Shaping a nanobody against a DUF732 protein

A tyrosine in a loop, beside a helix and the chain's C-terminal tail, marked the site studied on the DUF732 domain-containing protein from Synechococcus.

Target sequence: MSSPMRAKPSSLLNSVKSDPGRAEQLCQQFNVINASGHSVYSSTGLGQVASSQELTTSDAEILITYVVGLHCPNVT

Starting nanobody: EVQLVESGGGLVQAGGSLRLSCVASGITIGKHPMAWYRQPPGNERDWVATIYKSIILYADSVKGRFTVSRDNAKNTLYLQMNSLEPEDTATYYCWDQGNNIWGQGTLVTVSS

The two are predicted to dock like this:
């Protein structure tokens, strides 16, 4: 048995790599979080993204970081 | 005032290497995601790499060739670029996500 290296960034990110509509929806959610006065990396912002995406907060951070970098670099 | 200043760009032959630096002032790096972007001549800005805590992500086009790192003591973000190709020719910018601040860029030209 090999323990496949958890392709965590690529496995987690495949759904947004293959679905531009999902990436756009995430950017919209991030802008709503910013409009409510919160960073997407605040406990409030991370909690909302983790809950809506059914992720741990660690995985939500990775997803946010990827989507903001590639798709919506105006999000804070 | 918050400022990011890139340096290290220049002319290099294909297959070569360059190391870019982005020195920050007025903010402390390492608290927020920081990223490298590039804008090829006549084209839109493209994401290259992001570093935030232990999270390090690369665009597929540069993965395996480029390495982003930071030196918090020098308040500096780096981009090590290896195996350069002509399509890597661009102005490279650093970005601080927390403050939404961009540097003025450093030009990299890769000749065949």
């Amino acid at each position: 048995m090999s323990s496949p290296m958890r392709a965590k960034p690529s496995s987690l990110l495949n759904s947004v790599k293959s679905d531009p509509g999902r990436a756009e929806q995430l950017c919209q959610q991030f802008n709503v979080i910013n409009a409510s006065g919160h960073s997407v990396y605040s406990s409030t912002g991370l909690g909302q993204v983790a809950s809506s995406q059914e992720l741990t907060t660690s995985d939500a951070e990775i997803l946010i970081t990827y989507v903001v970098g590639l798709h919506c670099p105006n999000v804070t | 005032e918050v400022q990011l200043v890139e340096s290290g760009g220049g002319l290099v032959q294909a297959g070569g290497s360059l190391r870019l630096s982005c020195v920050a002032s007025g903010i402390t790096i390492g608290k927020h995601p920081m990223a490298w972007y590039r804008q090829p001549p006549g084209n839109e800005r493209d994401w290259v790499a992001t570093i935030y805590k232990s999270i390090i992500l690369y665009a597929d086009s540069v993965k395996g060739r480029f390495t982003v790192s930071r030196d918090n003591a020098k308040n500096t973000l780096y981009l090590q670029m290896n195996s350069l190709e002509p399509e890597d020719t661009a102005t490279y910018y650093c970005w601080d996500q927390g403050n939404n601040i961009w540097g003025q860029g450093t030009l990299v030209t890769v000749s065949s």

Numbering runs sequentially along each chain, without an antibody scheme. All structures and changes in binding were computed, and none was confirmed by measurement.

That tyrosine, the target's Tyr41, lay against Pro33 in the binder's CDR1 loop, Tyr52 in CDR2 and Gln97 in CDR3. CDR2 and the framework covered the target's helix from Glu61 to Leu70, while CDR3 met its tail, Pro73 to Thr76. Each variant was made by swapping binder residues in the best design so far.

1. H32N changed a CDR1 histidine with no lasting contact, and N100Q a CDR3 asparagine that only grazed the target's Pro73, Asn74 and Thr76. The pair was predicted to be favorable for binding and was carried forward. Gln100 hydrogen-bonded to the backbone of Pro73 and rested against Asn74 and Thr76, while Asn32 found no steady partner. Glutamine's extra methylene probably brought its amide within reach of the tail, although neither swap was tested alone.

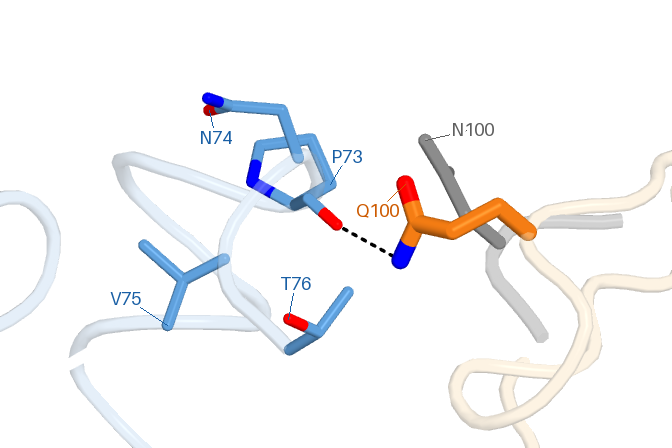
N100Q, with the old side chain gray, the new one orange, and the target's Pro73, Asn74, Val75 and Thr76 blue. Only one of the repeated predictions is pictured each time, with dashes for its possible hydrogen bonds; a bond that most other predictions lack is treated as absent in the text.

2. P33D replaced the proline on the target's Tyr41, and Q100R the glutamine bonded to its tail. With these swaps, affinity was expected to fall sharply. The binder could not be placed reliably, so its new contacts were unknown. Trading a rigid, nonpolar ring for a carboxylate may have spoiled the fit against Tyr41.

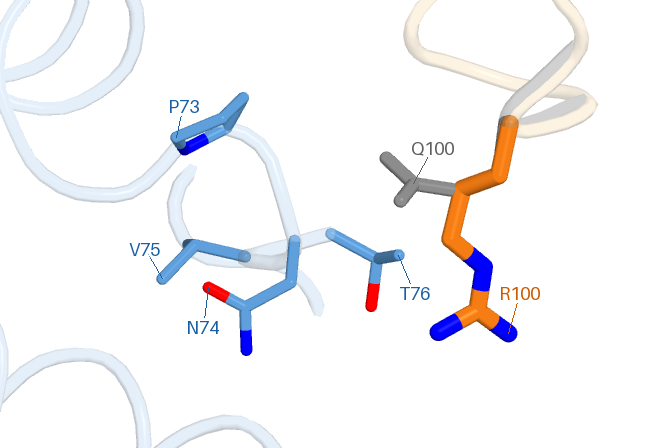
Q100R, laid onto the earlier design's pose, beside the target's Pro73 to Thr76.

3. P33M altered the same proline, while I55Q replaced a CDR2 isoleucine lying on the target's Glu61, Ile62 and Thr65. The predicted complex was much looser than with the best design so far. No dependable arrangement emerged. Both swaps put flexible side chains in place of constrained ones, which may have made an ordered interface costlier to form.

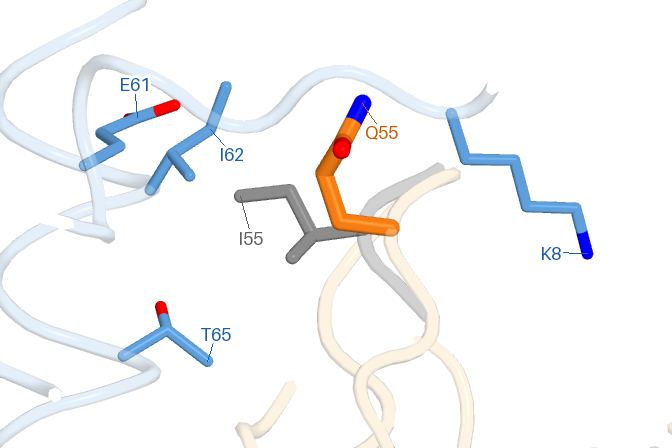
I55Q near the target's Glu61, Ile62 and Thr65.

4. S54D in CDR2 and G98L in CDR3 changed residues that had no persistent contact with the target. Judged against the best design so far, the variant's modelled hold was firmer, and both swaps were kept. Leu98 reached the target's Thr76 and the binder's Gln97 settled against the target's Val68, while Asp54 had no steady partner. Leucine plausibly supplied packing surface where glycine offered none, though the added charge could also have contributed.

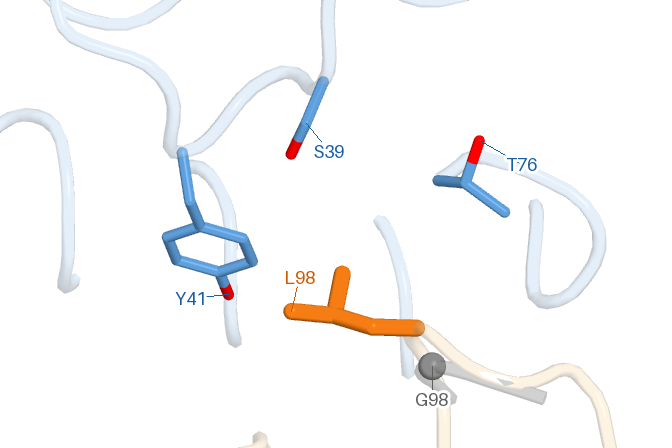
G98L with the target's Ser39, Tyr41 and Thr76.

5. P33S changed the proline against the target's Tyr41, and T50V a CDR2 threonine against its Thr65. The combination was computed to be strongly unfavorable for binding. Both new residues kept those partners, but the binder's Ile55 and Leu57 came off Thr65, and its Tyr37 lost packing against the target's Gly69. Despite gains elsewhere, these small swaps seemed to have disturbed how the binder sat on the helix.

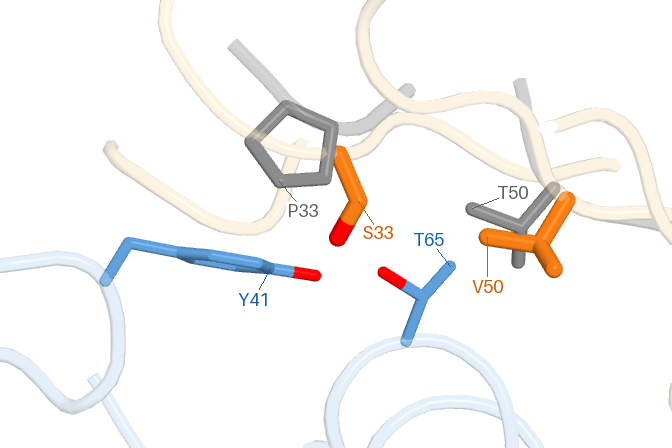
P33S and T50V with the target's Tyr41 and Thr65.

6. K31E and N99S changed loop residues without stable contacts, and W95L a CDR3 tryptophan resting on the target's Pro73. With all three, affinity was predicted to increase, and they were carried forward. Leu95 only brushed Pro73, and Glu31 and Ser99 remained unengaged. However, the binder's Gln97 gained a hydrogen bond to the Pro73 backbone, its Leu98 met the target's Tyr41, and its Tyr52 met the target's Glu61. Removing the bulky indole may have let neighbors settle closer, but the swaps' effects could not be separated.

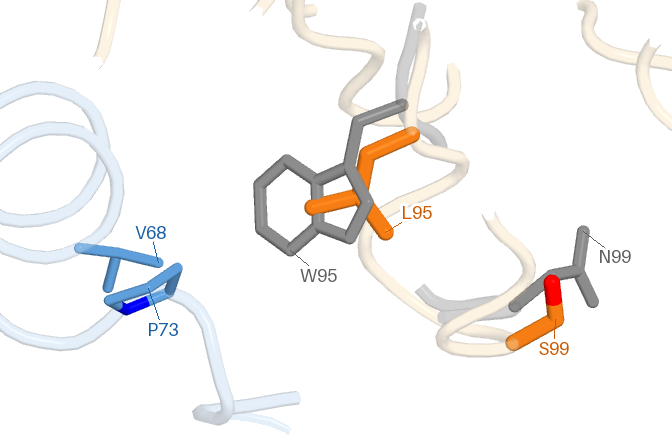
W95L and N99S with the target's Val68 and Pro73.

7. Y52R replaced the ring lying on the target's Tyr41 and Glu61, and Q100N shortened the glutamine bonded to its Pro73. The resulting complex was modelled as far looser than with the best design so far. Arg52 kept both partners and added a salt bridge to Glu61, but Asn100 scarcely reached the tail, and the binder's Ile55 left the target's Thr65. The new ion pair apparently could not repay the lost hydrogen bond and packing.

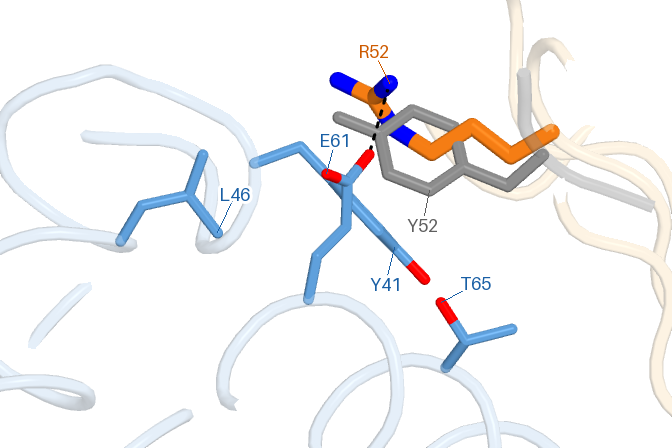
Y52R among the target's Tyr41, Leu46, Glu61 and Thr65.

8. Y52I removed the same ring, and L98K a leucine that also leaned on the target's Tyr41. Compared with the best design so far, the predicted hold was much looser. Ile52 touched the target's Tyr41, Glu61 and Thr65, whereas Lys98 merely skimmed its Thr76. The binder's Ile55 and Gln97 lost the target's Thr65 and Val68, respectively. Thinner nonpolar cover around Tyr41 and the helix was a plausible cause.

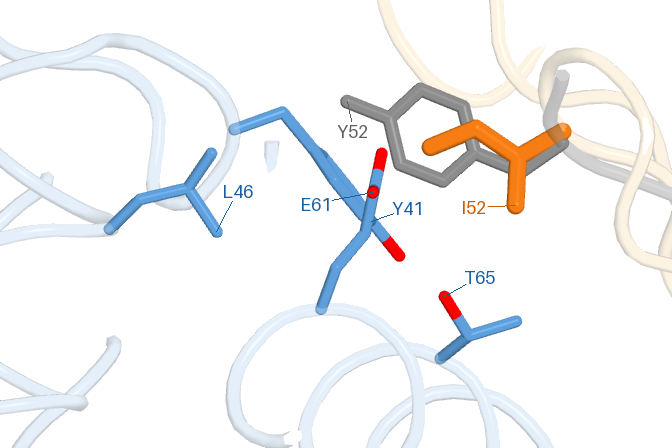
Y52I among the target's Tyr41, Leu46, Glu61 and Thr65.

9. I55F and L57Y enlarged two CDR2 residues that together covered the target's Glu61, Ile62, Thr65 and Tyr66. These swaps were predicted to be highly unfavorable for binding. Phe55 only grazed Glu61, and Tyr57 lay on Ile62, so neither held Thr65 or Tyr66. Broad, flat rings probably fitted this helix face less well than branched aliphatic side chains.

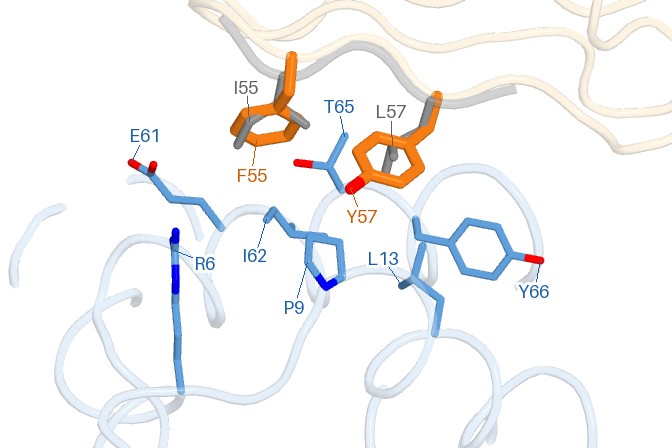
I55F and L57Y with the target's Glu61, Ile62, Thr65 and Tyr66.

10. P33I, K53R and I55R replaced the proline on the target's Tyr41, the CDR2 lysine paired with its Glu61, and the isoleucine on its helix. In this event, affinity was expected to decrease greatly. The binder took a different orientation, with Ile33 on the target's Thr65, Tyr66 and Gly69, and Arg53 hydrogen-bonded to the target's Pro73 backbone. Arg55 met Tyr41 and formed a salt bridge with Glu61. These reasonable-looking contacts presumably did not make up for the original fit.

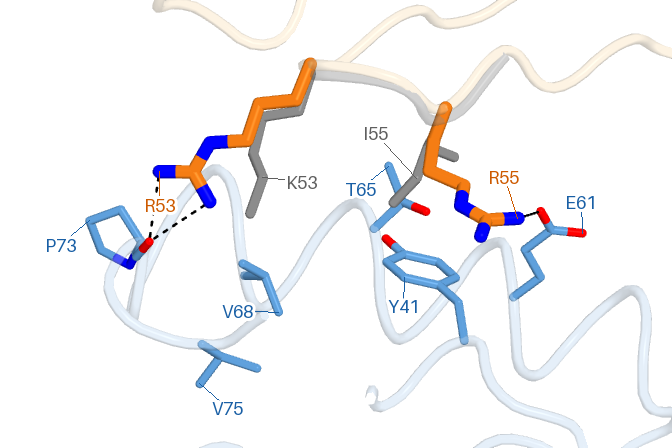
I55R and K53R near the target's Tyr41, Glu61 and Pro73, with the old binder laid onto the new pose.

11. D54S removed an aspartate that by now formed a salt bridge with the target's Arg6. L95W replaced the leucine grazing the target's Pro73, and Q100R the glutamine bonded to that proline. The computed complex was far looser than with the best design so far. Trp95 and Arg100 hydrogen-bonded to the target's backbone at Pro73 and Asn74, respectively, but Ser54 had no steady partner and the binder's Tyr37 left Pro73. Losing the salt bridge and crowding the tail may both have mattered.

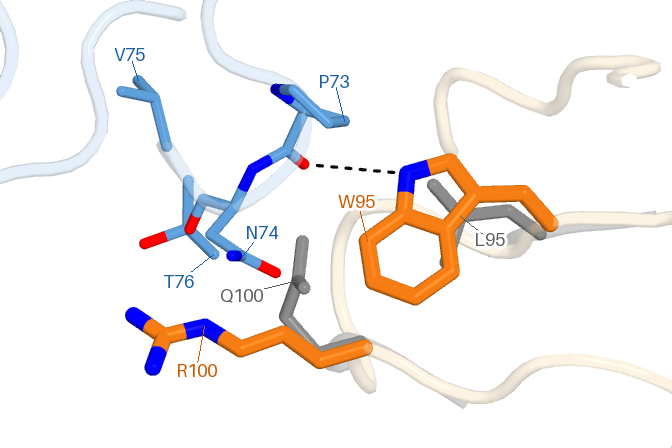
Q100R and L95W beside the target's Pro73 to Thr76.

12. Y52N, K53G and L57F changed the tyrosine on the target's Tyr41 and Glu61, the lysine paired with Glu61, and the leucine on its Thr65 and Tyr66. Against the best design so far, the variant's expected hold was much weaker. No trustworthy placement was found. Glycine could not form the salt bridge and asparagine offered less surface than tyrosine, so CDR2 may have lost much of its grip.

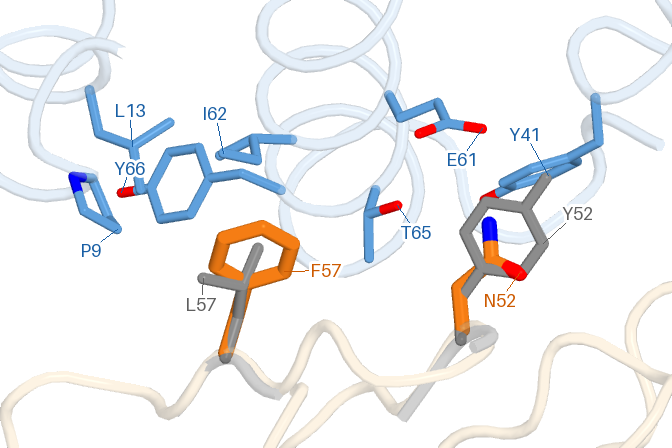
L57F and Y52N, laid onto the earlier design's pose, near the target's Tyr41, Glu61, Thr65 and Tyr66.

13. P33I and L98G replaced two residues touching the target's Tyr41, while K53R changed the lysine at its Glu61. The set was predicted to be very unfavorable for binding. The position of the binder was too uncertain to assign contacts. Arginine preserved the charge, so disruption around Tyr41 was a reasonable, though unproven, explanation.

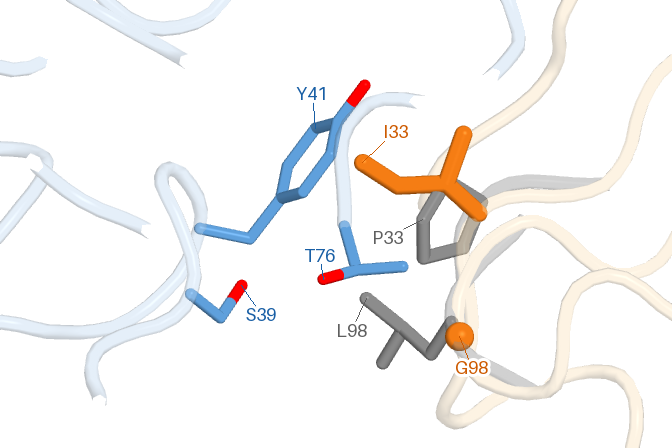
L98G and P33I, laid onto the earlier design's pose, with the target's Ser39, Tyr41 and Thr76.

14. I55D changed the isoleucine on the target's Glu61, Ile62 and Thr65, and Q100Y the glutamine along its tail. With this pair, predicted affinity dropped steeply. The complex had no well-defined geometry. Aspartate may have been repelled by Glu61, and a stiff tyrosine ring was unlikely to reproduce glutamine's bond to the backbone.

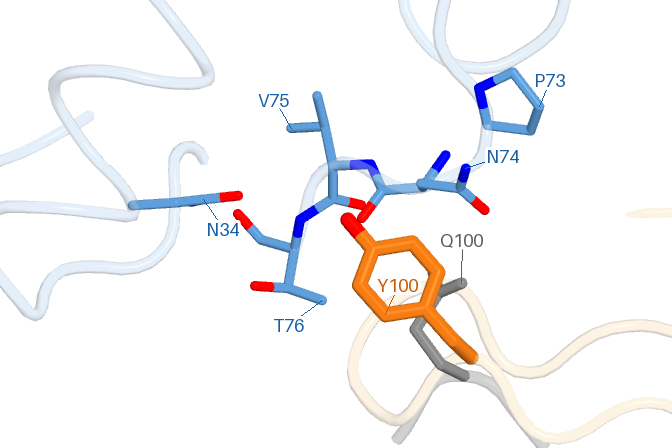
Q100Y, laid onto the earlier design's pose, near the target's Asn34 and Pro73 to Thr76.

15. D54W replaced the aspartate paired with the target's Arg6, and L98E the leucine on its Tyr41. This complex was expected to be much looser than with the best design so far. No convincing binding mode was available to explain why. Tryptophan could not keep the ion pair, and glutamate probably made a poorer neighbor for the aromatic ring than leucine.

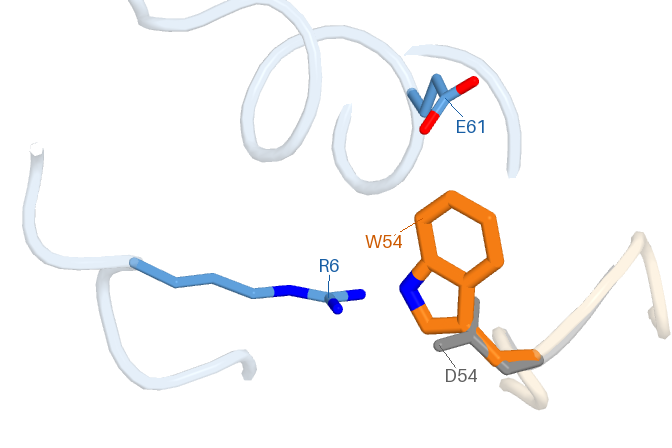
D54W, laid onto the earlier design's pose, with the target's Arg6 and Glu61.

16. T50I enlarged the threonine against the target's Thr65, and Q100E changed the amide bonded to its Pro73. Relative to the best design so far, the computed hold was far looser. The new contacts could not be established. A charged glutamate cannot donate a hydrogen bond to a backbone carbonyl, which may have mattered here. Isoleucine, like valine before it, also removed the hydroxyl at position 50.

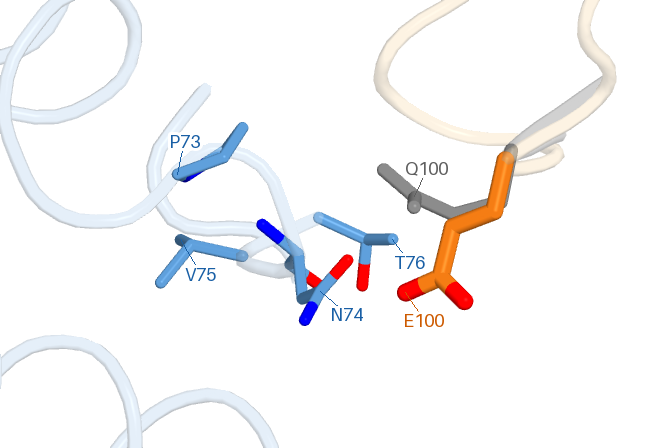
Q100E, laid onto the earlier design's pose, beside the target's Pro73 to Thr76.

17. P33V and Y52F changed two residues on the target's Tyr41, the second of which also touched its Glu61. Together they were predicted to be strongly unfavorable for binding. The binder's orientation remained unresolved. Phenylalanine lacked only a hydroxyl, and every earlier variant without Pro33 had fared poorly, so suspicion fell on the lost proline, although a role for the hydroxyl was not excluded.

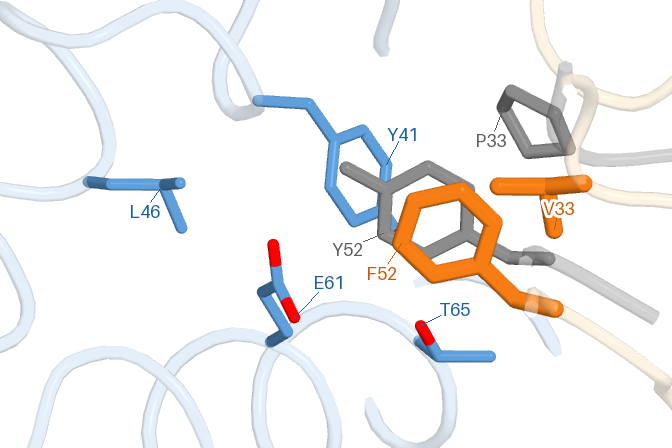
Y52F and P33V with the target's Tyr41, Leu46, Glu61 and Thr65.

The best design overall was variant 6, which carried K31E, H32N, S54D, W95L, G98L, N99S and N100Q. It was predicted to bind far better than the starting nanobody, and its interface was modelled with confidence.

Final sequence: EVQLVESGGGLVQAGGSLRLSCVASGITIGENPMAWYRQPPGNERDWVATIYKDIILYADSVKGRFTVSRDNAKNTLYLQMNSLEPEDTATYYCLDQLSQIWGQGTLVTVSS

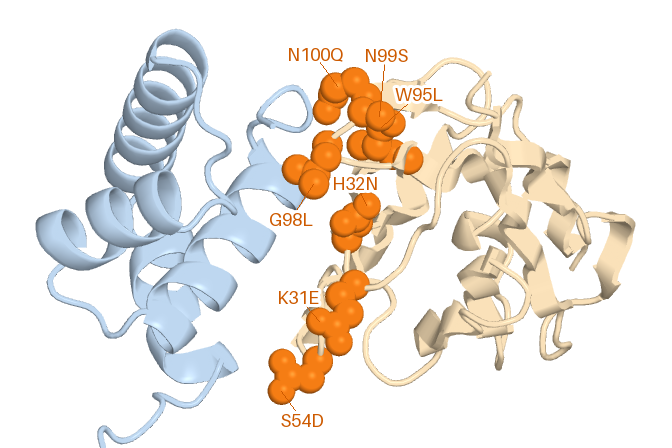
The whole final complex, with the target pale blue, the binder pale orange, and side chains that differ from the start as orange spheres.

Because swaps always came in groups, what this target wanted at any single position remained an inference. Around the target's Tyr41, the predictions favored a largely nonpolar rim made of the binder's rigid Pro33, aromatic Tyr52 and aliphatic Leu98. Along the helix, they favored the binder's small Thr50 and branched Ile55 and Leu57, all touching the target's Thr65. The framework's Tyr37 and Trp47 covered the target's Gly69 and its neighbors, but were never varied.

At the tail, the predictions favored the binder's Gln97 and Gln100, neutral amides long enough to hydrogen-bond to the target's backbone, with leucine rather than tryptophan nearby at position 95. Complementary charges completed the interface, with the binder's Lys53, Asp54 and untested Asp60 pairing with the target's Glu61, Arg6 and Lys17, respectively.

The predictions went against binders that replaced Pro33, Thr50 or Tyr52, put aromatic rings at 55 or 57, placed polar or charged groups at 55 or charges at 98, or gave up Lys53, Asp54 or Gln100. They favored extending CDR3's reach while preserving the seat on the helix, and did not reward new salt bridges or hydrogen bonds that came with a loss of existing packing.